# Side-chain swaps in a minibinder against an XRE family transcriptional regulator

The target was an XRE family transcriptional regulator from Pseudomonadota.

Target sequence: MADIDEARRKAMSLLEREAGGPVAAAKRAGMGYAQWVNLRSGAADSRTGKPRGMRKQTARKIESAFGRDEGWLDYADLVEDLDVGLHKSDVEFELVKEAWAVAGPNSRIQVLTWARATLAAYRDKGRS

Starting binder sequence: SNFLAQFSYAQLYFTLYTLDERANELKDEIEENGGKGTEEEQEELREVQEVIEMIEDYLIENPQ

Folding the sequences together gives this model.
């Protein structure tokens, strides 16, 4: 294993399998889906920030949420029998992040408009 | 929810990511104002979080 960030990303894939998917894993860890995706993919390392790995407090939070010993994220691939391959979710995470990066303000406004309309429709159904 | 079943997983994942990023932007703006955002910011955050929860619950119950 070449670096700590890659080891942690592989360990997160194990947690996704345990939780039943990346949304479930993020929720169990007490973080939003976008934060989980950014940590899981590592593609958030941009020129605007230092390419540091996951913060220690974040790693603690994840380990605790999944009942793992402190430090597990750093060493899971050394002590676990990992069946690591390219997961479909890895490809989907990169597509989502790339779409977000190239989406113009118009596309983001359309998503937010859809979300507000969806909530309104759901609340109208509940009033009946 | 059957309402969300009409959308593809790609649509739901992209929307969830977009909404969660927007929620984070709103939280940051509110914190920059000493924990008091405008009424519009507070209302948008609540609405965005409600849709986030709906999509998350659906995806947890219906994993790809």
């Amino acid at each position: 294993m070449a670096d700590i960030d890659e080891a942690r990303r592989k360990a997160m894939s194990l947690l996704e399998r345990e939780a039943g998917g990346p949304v479930a894993a993020a929720k169990r860890a007490g973080m939003g889906y976008a934060q989980w995706v950014n940590l899981r993919s590592g593609a958030a390392d941009s020129r605007t920030g230092k390419p540091r790995g996951m913060r220690k407090q974040t790693a603690r939070k994840i380990e605790s949420a999944f009942g793992r010993d402190e430090g597990w994220l750093d060493y899971a691939d050394l002590v676990e029998d990992l069946d690591v391959g390219l997961h479909k979710s890895d490809v989907e995470f990169e597509l989502v992040k790339e779409a977000w990066a190239v989406a113009g303000p118009n596309s983001r406004i359309q998503v937010l408009t859809w979300a507000r309309a969806t909530l309104a429709a759901y609340r109208d159904k509940g009033r009946s | 929810s059957n309402f969300l079943a009409q959308f593809s997983y790609a649509q739901l994942y992209f929307t969830l990511y977009t909404l969660d990023e927007r929620a984070n932007e709103l939280k940051d703006e509110i914190e920059e104002n000493g924990g008091k955002g405008t009424e519009e910011e507070q209302e948008e955050l609540r609405e965005v979080q409600e849709v986030i929860e709906m999509i998350e619950d659906y995806l947890i119950e219906n994993p790809q």

All structures and changes in binding were computed predictions, not laboratory measurements.

## Leu16Phe/Leu19Ala

The first design changed two leucines in the binder's first helix. Leu16 had rested against target Val23 and Tyr33, and Leu19 against target Ala115. The modelled interface deteriorated sharply, and the starting design remained the parent sequence. The binder could no longer be placed on the target with confidence. Phenylalanine may have crowded one site, or alanine may have left a gap at the other, but the effects could not be separated.

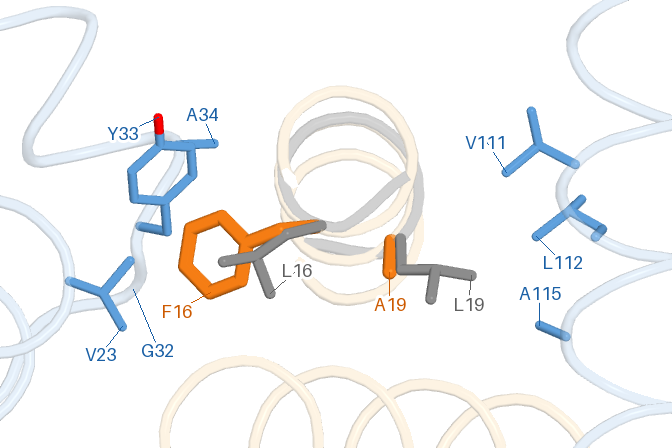
Leu16Phe/Leu19Ala laid onto the parent's pose, with old side chains in gray, new ones in orange, and target residues including Val23, Tyr33 and Ala115 in blue. The close-ups each come from a single predicted structure, whose polar contacts are dashed; the text counts only contacts that most of the models share.

## Lys27Glu

This swap reversed the charge of binder Lys27, a first-helix residue with no consistent target contact. It was predicted to be tolerated, without an advantage, and was not kept. Glutamate also stayed clear of the target, which probably explains the indifference to charge. Elsewhere, binder Phe3 reached target Tyr122 and binder Phe14 reached target Trp100, to no evident benefit.

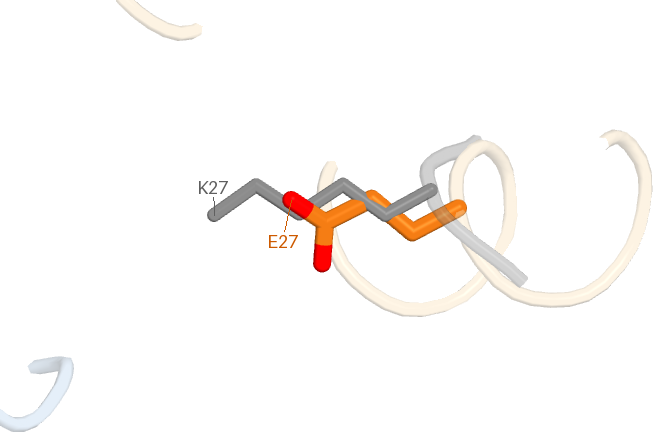
Lys27Glu on the binder, with no target residue near enough to draw.

## Glu56Val

Valine replaced Glu56 in the binder's second helix, where the glutamate had lain against target Val23 and formed a salt bridge with target Lys27. By the model, this design was far less likely to bind, and it was dropped. No reliable arrangement of the complex emerged. Valine is short and uncharged, so loss of the pairing with the target lysine was a plausible cause.

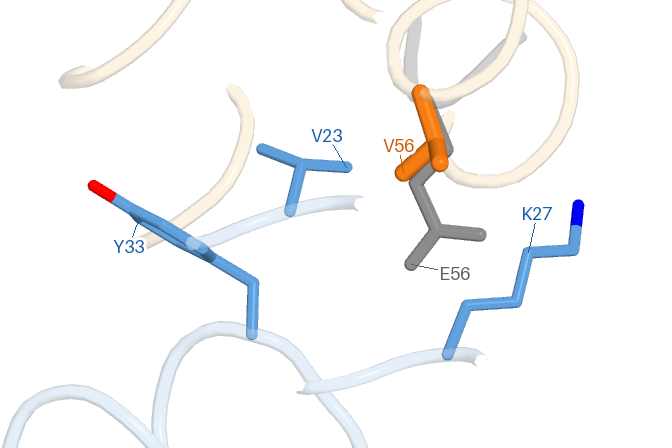
Glu56Val superimposed on the parent's pose, beside target Val23, Lys27 and Tyr33.

## Phe7Val

Phe7, in the loop before the binder's first helix, had touched target Trp114 and was shortened to valine. The modelled interface held steady, and the parent sequence was retained. Valine still met Trp114, suggesting that a small hydrophobic side chain could serve here about as well as an aromatic ring.

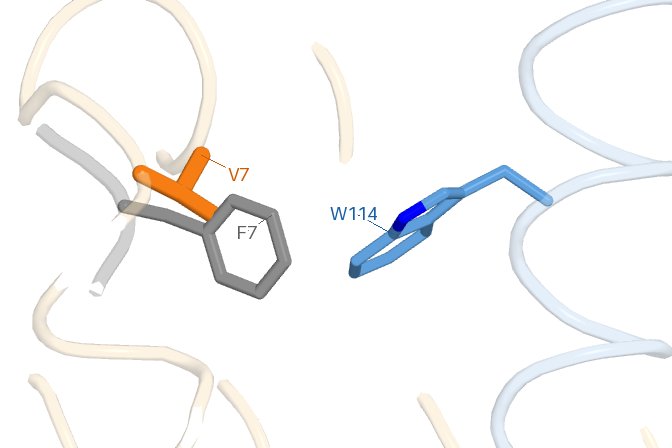
Phe7Val next to target Trp114.

## Asn24Asp/Glu41Leu

Neither Asn24 in the binder's first helix nor Glu41 in its second had kept steady contact with the target. Changing them to aspartate and leucine was predicted to be damaging, and both swaps were discarded. The binder's position became uncertain, and the contacts offered no explanation of why or of which swap was responsible.

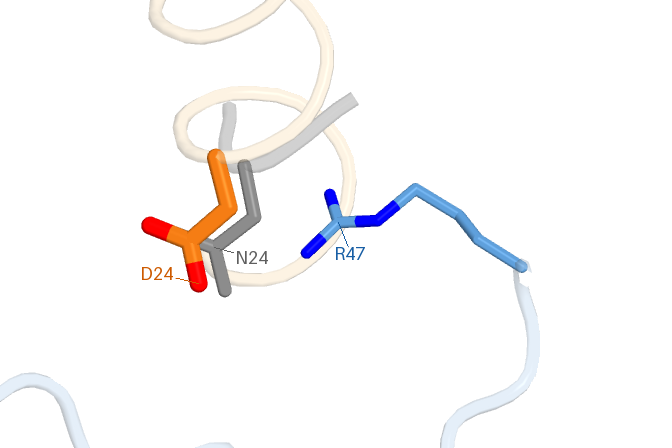
The Asn24Asp swap with target Arg47.

## Leu59His

Histidine took the place of Leu59, which had leaned on target Val23 from late in the binder's second helix. The modelled interface deteriorated, so leucine stayed. The model found no dependable placement for this design. Histidine is flatter and more polar than leucine, and it probably made a poorer partner for the nonpolar target valine.

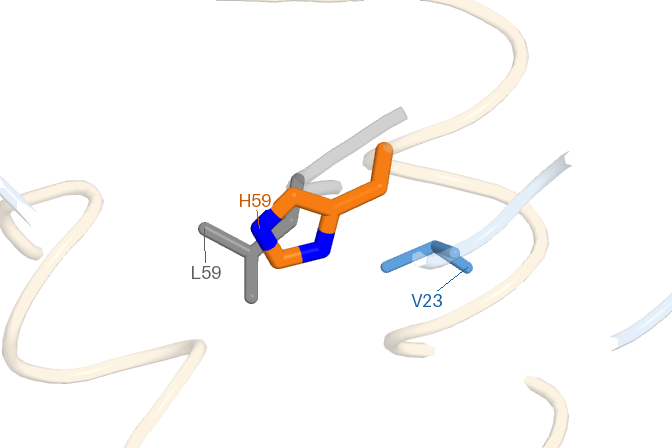
Leu59His beside target Val23.

## Tyr13Val

Tyr13, in the binder's first helix, had packed against target Val23 and Tyr33. With valine in its place, the modelled interface improved greatly, and this design became the parent sequence.

Val13 kept the contact with target Tyr33, left Val23, and met target Glu92 and Val96. Nearby, binder Tyr9 gained packing and a hydrogen bond with target Glu92, and binder Phe14 reached target Trp100, while binder Ile60 lost target Val23. The tyrosine may have been too bulky for this site, with the smaller valine letting the first helix settle against the target helix that carries Glu92, Val96 and Trp100.

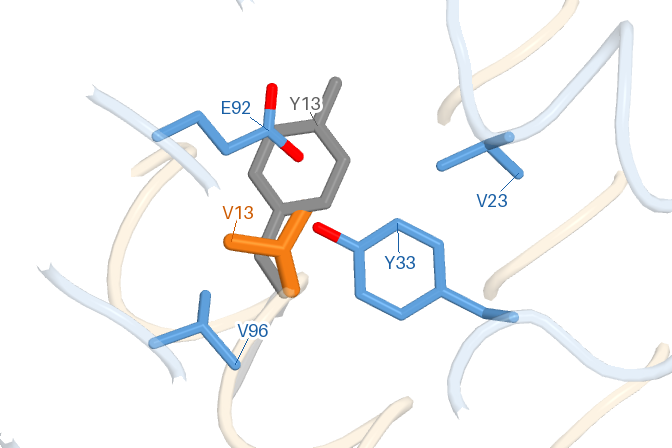
Tyr13Val among target Val23, Tyr33, Glu92 and Val96.

## Glu21Leu/Glu50Met

Two binder glutamates became hydrophobic residues. Glu21, in the first helix, had touched target Ala34 and Trp100 and hydrogen-bonded to Asn38. Glu50, in the second, had touched target Leu119 and formed a salt bridge with Arg123. The pair was predicted to be tolerated but was not carried forward. Both new side chains preserved the packing and gave up the polar interactions. Those interactions may have been dispensable, or better hydrophobic burial may have offset their loss.

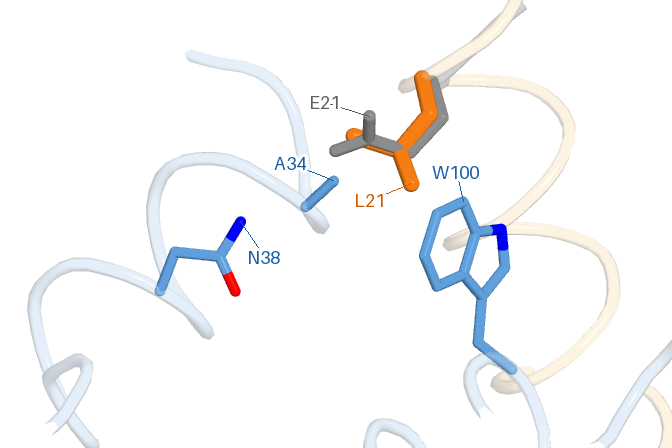
The Glu21Leu swap with target Ala34, Asn38 and Trp100.

## Leu4Lys/Asp20Glu

This design put a charge at Leu4, in the binder's opening loop, and lengthened Asp20, in its first helix. Leu4 had contacted target Trp114, while Asp20 had sat against target Gly32 and Ala34 and hydrogen-bonded to the Ala34 backbone. The model rated it much less likely to bind, and the parent sequence stood. With no trustworthy complex to inspect, either cause was plausible: lysine may have disrupted a hydrophobic contact, or glutamate may have overshot the backbone hydrogen bond.

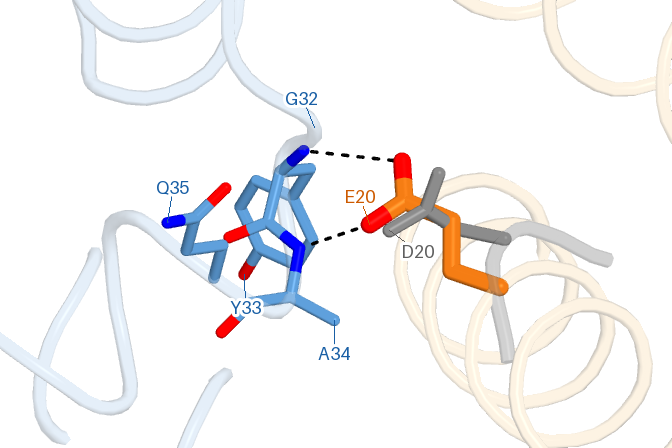
The Asp20Glu swap beside target Gly32, Tyr33, Ala34 and Gln35.

## Asp20Ser

Binder Asp20, the partner of target Gly32 and Ala34, was next changed alone, to serine. The swap was predicted to be severely damaging and was not kept. The binder lacked a well-defined position on the target. Serine can form hydrogen bonds, but it is shorter and uncharged, so the Ala34 backbone likely needed the particular reach and acceptor strength of aspartate.

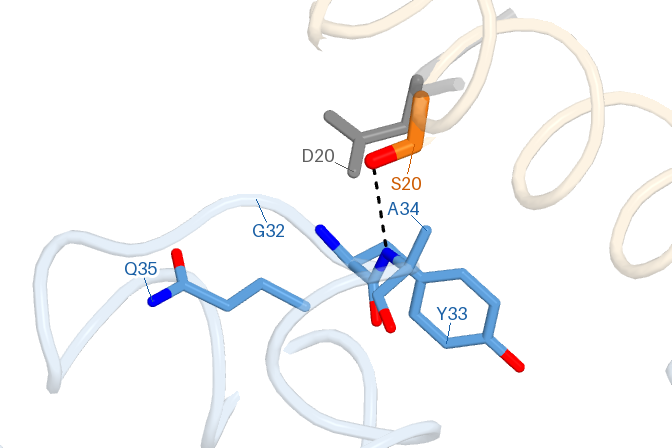
Asp20Ser alongside the target stretch from Gly32 to Gln35.

## Met54Ile

Met54, in the binder's second helix, had only grazed target Leu119. With isoleucine there, the design was about as likely to bind, by the model, and methionine was retained. Ile54 lay against target Tyr122, while binder Glu44 lost contact with target Arg116. The position appeared to accept either hydrophobic shape.

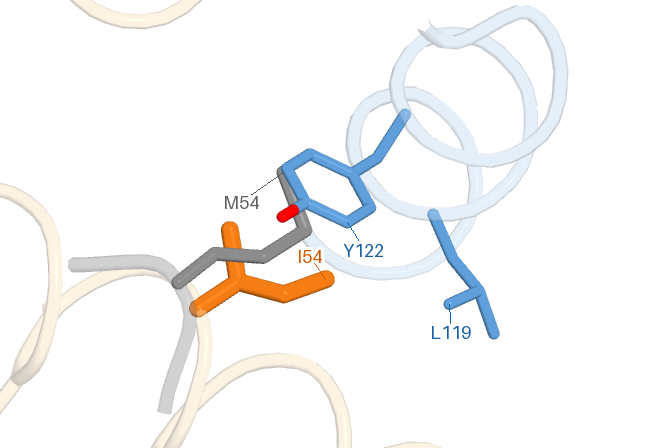
Met54Ile with target Leu119 and Tyr122.

## Glu53Gln

This swap neutralized Glu53, a residue of the binder's second helix that had just brushed target Lys27. The modelled interface was essentially unchanged, and the parent sequence stayed. Glutamine made no lasting target contact. The original charge had probably been too loosely engaged with the lysine to matter.

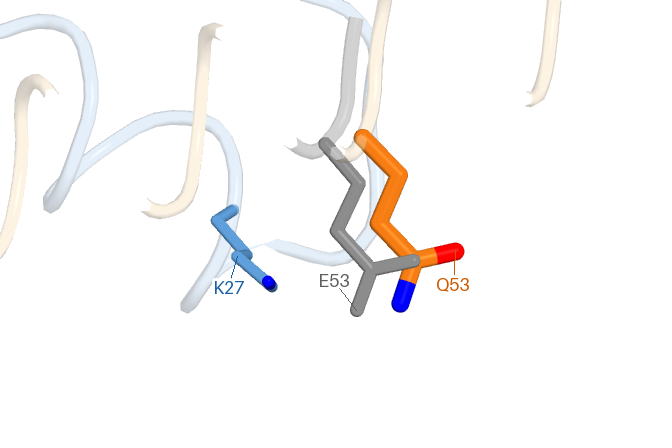
Glu53Gln near target Lys27.

## Glu56Gln

One helical turn along, the same swap was made at binder Glu56, which had packed against target Val23 and paired with target Lys27. The modelled interface deteriorated badly, and the design was set aside.

Gln56 still touched Val23, but the salt bridge was gone. Binder Glu21 also lost its hydrogen bond to target Asn38, and binder Thr18 its contact with target Arg108. New packing of binder Phe14 on target Val111 and binder Ile60 on target Val23 did not compensate. Because glutamine nearly matches glutamate in size, this result and Glu56Val together pointed to the negative charge as the important feature.

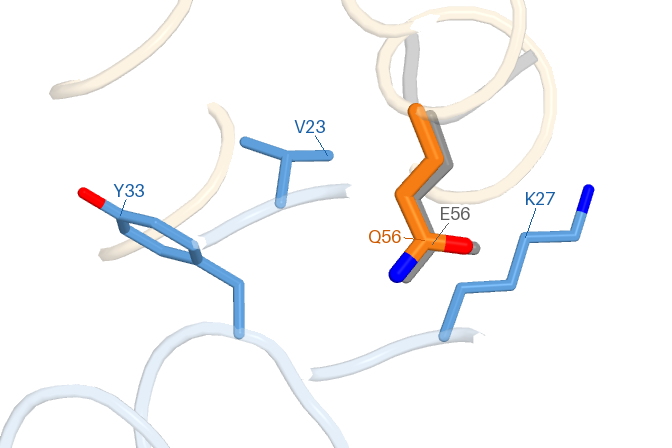
Glu56Gln with target Val23, Lys27 and Tyr33.

## Thr15Ile/Val51Asp

Thr15, in the binder's first helix, had touched target Trp114, and Val51, in its second, had touched target Ala115 and Leu119. Replacing them with isoleucine and aspartate was predicted to be highly damaging, and neither swap was adopted.

The binder shifted on the target. Ile15 contacted target Trp114 and Ala115, and Asp51 kept target Leu119 while forming a salt bridge with Arg123. The binder's opening loop changed partners, with Phe3 leaving target Thr118 and Phe7 leaving Trp114, and binder Tyr9 lost its hydrogen bond to target Glu92. A charge on a hydrophobic patch may have driven the shift, although the extra bulk at position 15 could also have done so.

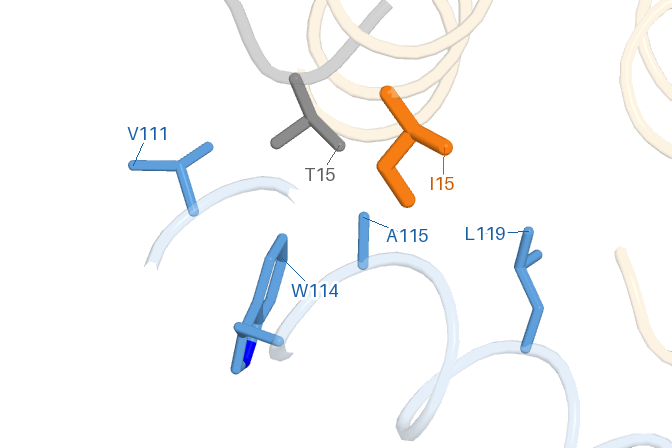
The Thr15Ile swap among target Val111, Trp114, Ala115 and Leu119.

## Val51Met/Ile55Leu

Both swaps lay in the binder's second helix, where Val51 had contacted target Ala115 and Leu119 and Ile55 had no regular target partner in the parent sequence. The combination was predicted to be advantageous and became the new parent sequence, with Tyr13Val retained.

Met51 lay against target Arg116 and Leu119, while Leu55 stayed off the target. Binder Phe3 gained target Ala121 and Lys125, and binder Leu4 gained Leu119. Some contacts lapsed, including binder Val13 with target Val96. Methionine's long, flexible side chain may have fitted this target helix better, but leucine could have helped by adjusting the binder's own packing, so neither swap could be credited alone.

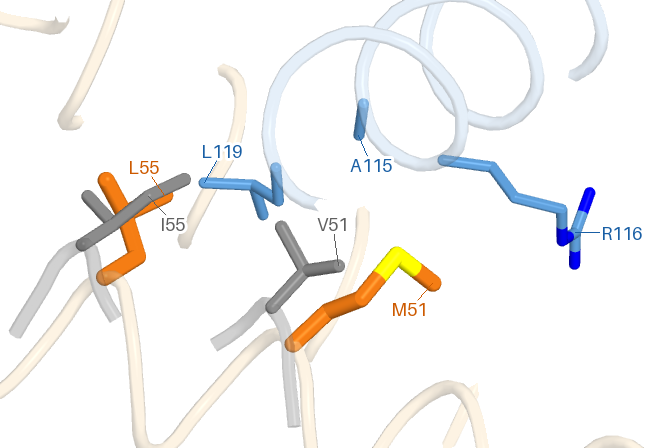
Val51Met/Ile55Leu with target Ala115, Arg116 and Leu119.

## Arg22Glu/Pro63Ala

Arg22, in the binder's first helix, had rested on target Leu112, and Pro63, in its tail, had skimmed target Gly20. With glutamate and alanine in these places, the model judged the design less likely to bind, and it was dropped. The new residues kept the same contacts, which left the decline unexplained. Charge reversal and a more flexible tail were both possible causes.

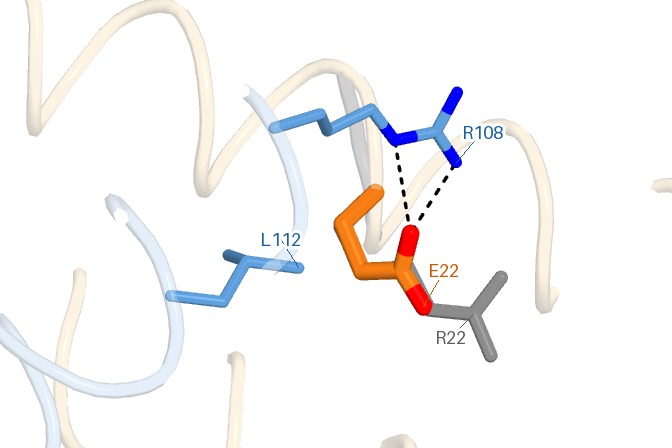
The Arg22Glu swap beside target Arg108 and Leu112.

## Leu4Ile/Phe14Pro

Isoleucine replaced binder Leu4, which by now touched target Leu119 and Tyr122, and proline replaced binder Phe14, which had packed against target Val96, Ala99 and Trp100. The modelled interface deteriorated steeply, and the parent sequence was kept. The binder moved, neither new residue held a target contact, and binder Phe3 lost target Thr118, Ala121 and Tyr122. Proline removes the aromatic ring and tends to break helices, which could explain the result, but a contribution from the loop swap was not excluded.

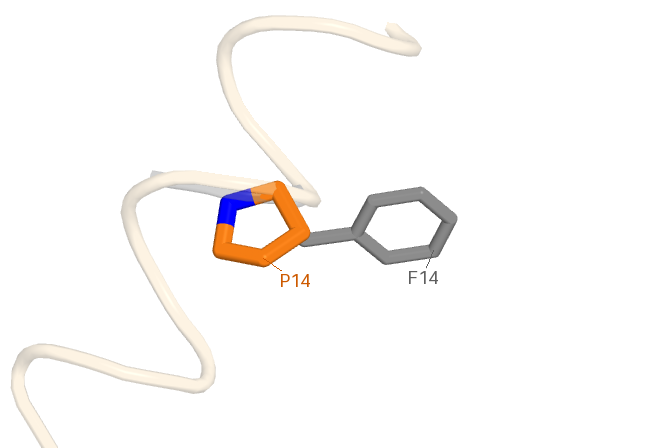
The Phe14Pro swap, with the old binder laid onto the new pose and no target residue close enough to draw.

## The final design

The best design carried Tyr13Val/Val51Met/Ile55Leu. By the model, it was far more likely to bind than the starting binder, and its interface was predicted with confidence.

Final binder sequence: SNFLAQFSYAQLVFTLYTLDERANELKDEIEENGGKGTEEEQEELREVQEMIEMLEDYLIENPQ

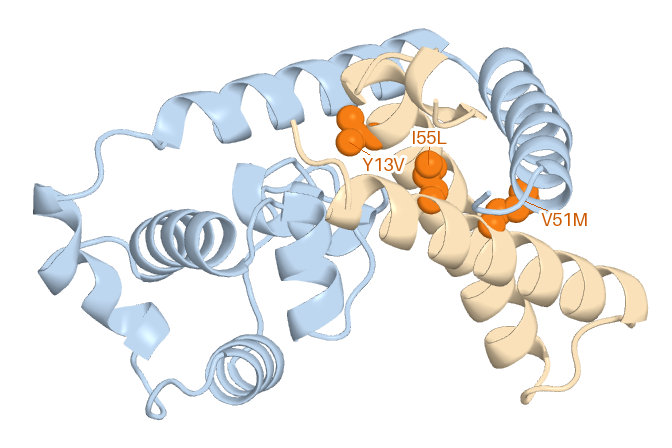
The whole final complex, with the target in pale blue, the binder in pale orange and side chains that differ from the start as orange spheres.

## What the predictions favored

The modelled interface centred on the binder's first helix. Tyr17, which was never varied, spanned the target surfaces around Tyr33 and Trp100 and hydrogen-bonded to target Asn38 and Lys97, flanked by hydrophobic binder Phe14, Leu16 and Leu19. The predictions favored compact valine over tyrosine at binder position 13. They also favored two precisely placed binder acids: Asp20 against the backbone of target Ala34, and Glu56 against target Lys27.

Around this centre, the predictions favored hydrophobic packing: binder Leu59 on target Val23, and binder Met51, accompanied by Leu55, on target Leu119. Binder Phe3, Leu4 and Phe7 covered the target helix from Trp114 to Lys125. Binder positions 7, 27, 53 and 54 tolerated the swaps tried, as did 21 and 50 together.

The clearest changes to avoid in the binder were removing the acid at position 20 or 56 and putting polar histidine at 59. Proline at 14, a charge at 4 or 51, and resizing the leucines at 16 and 19 also looked unfavorable, though that evidence came only from paired swaps.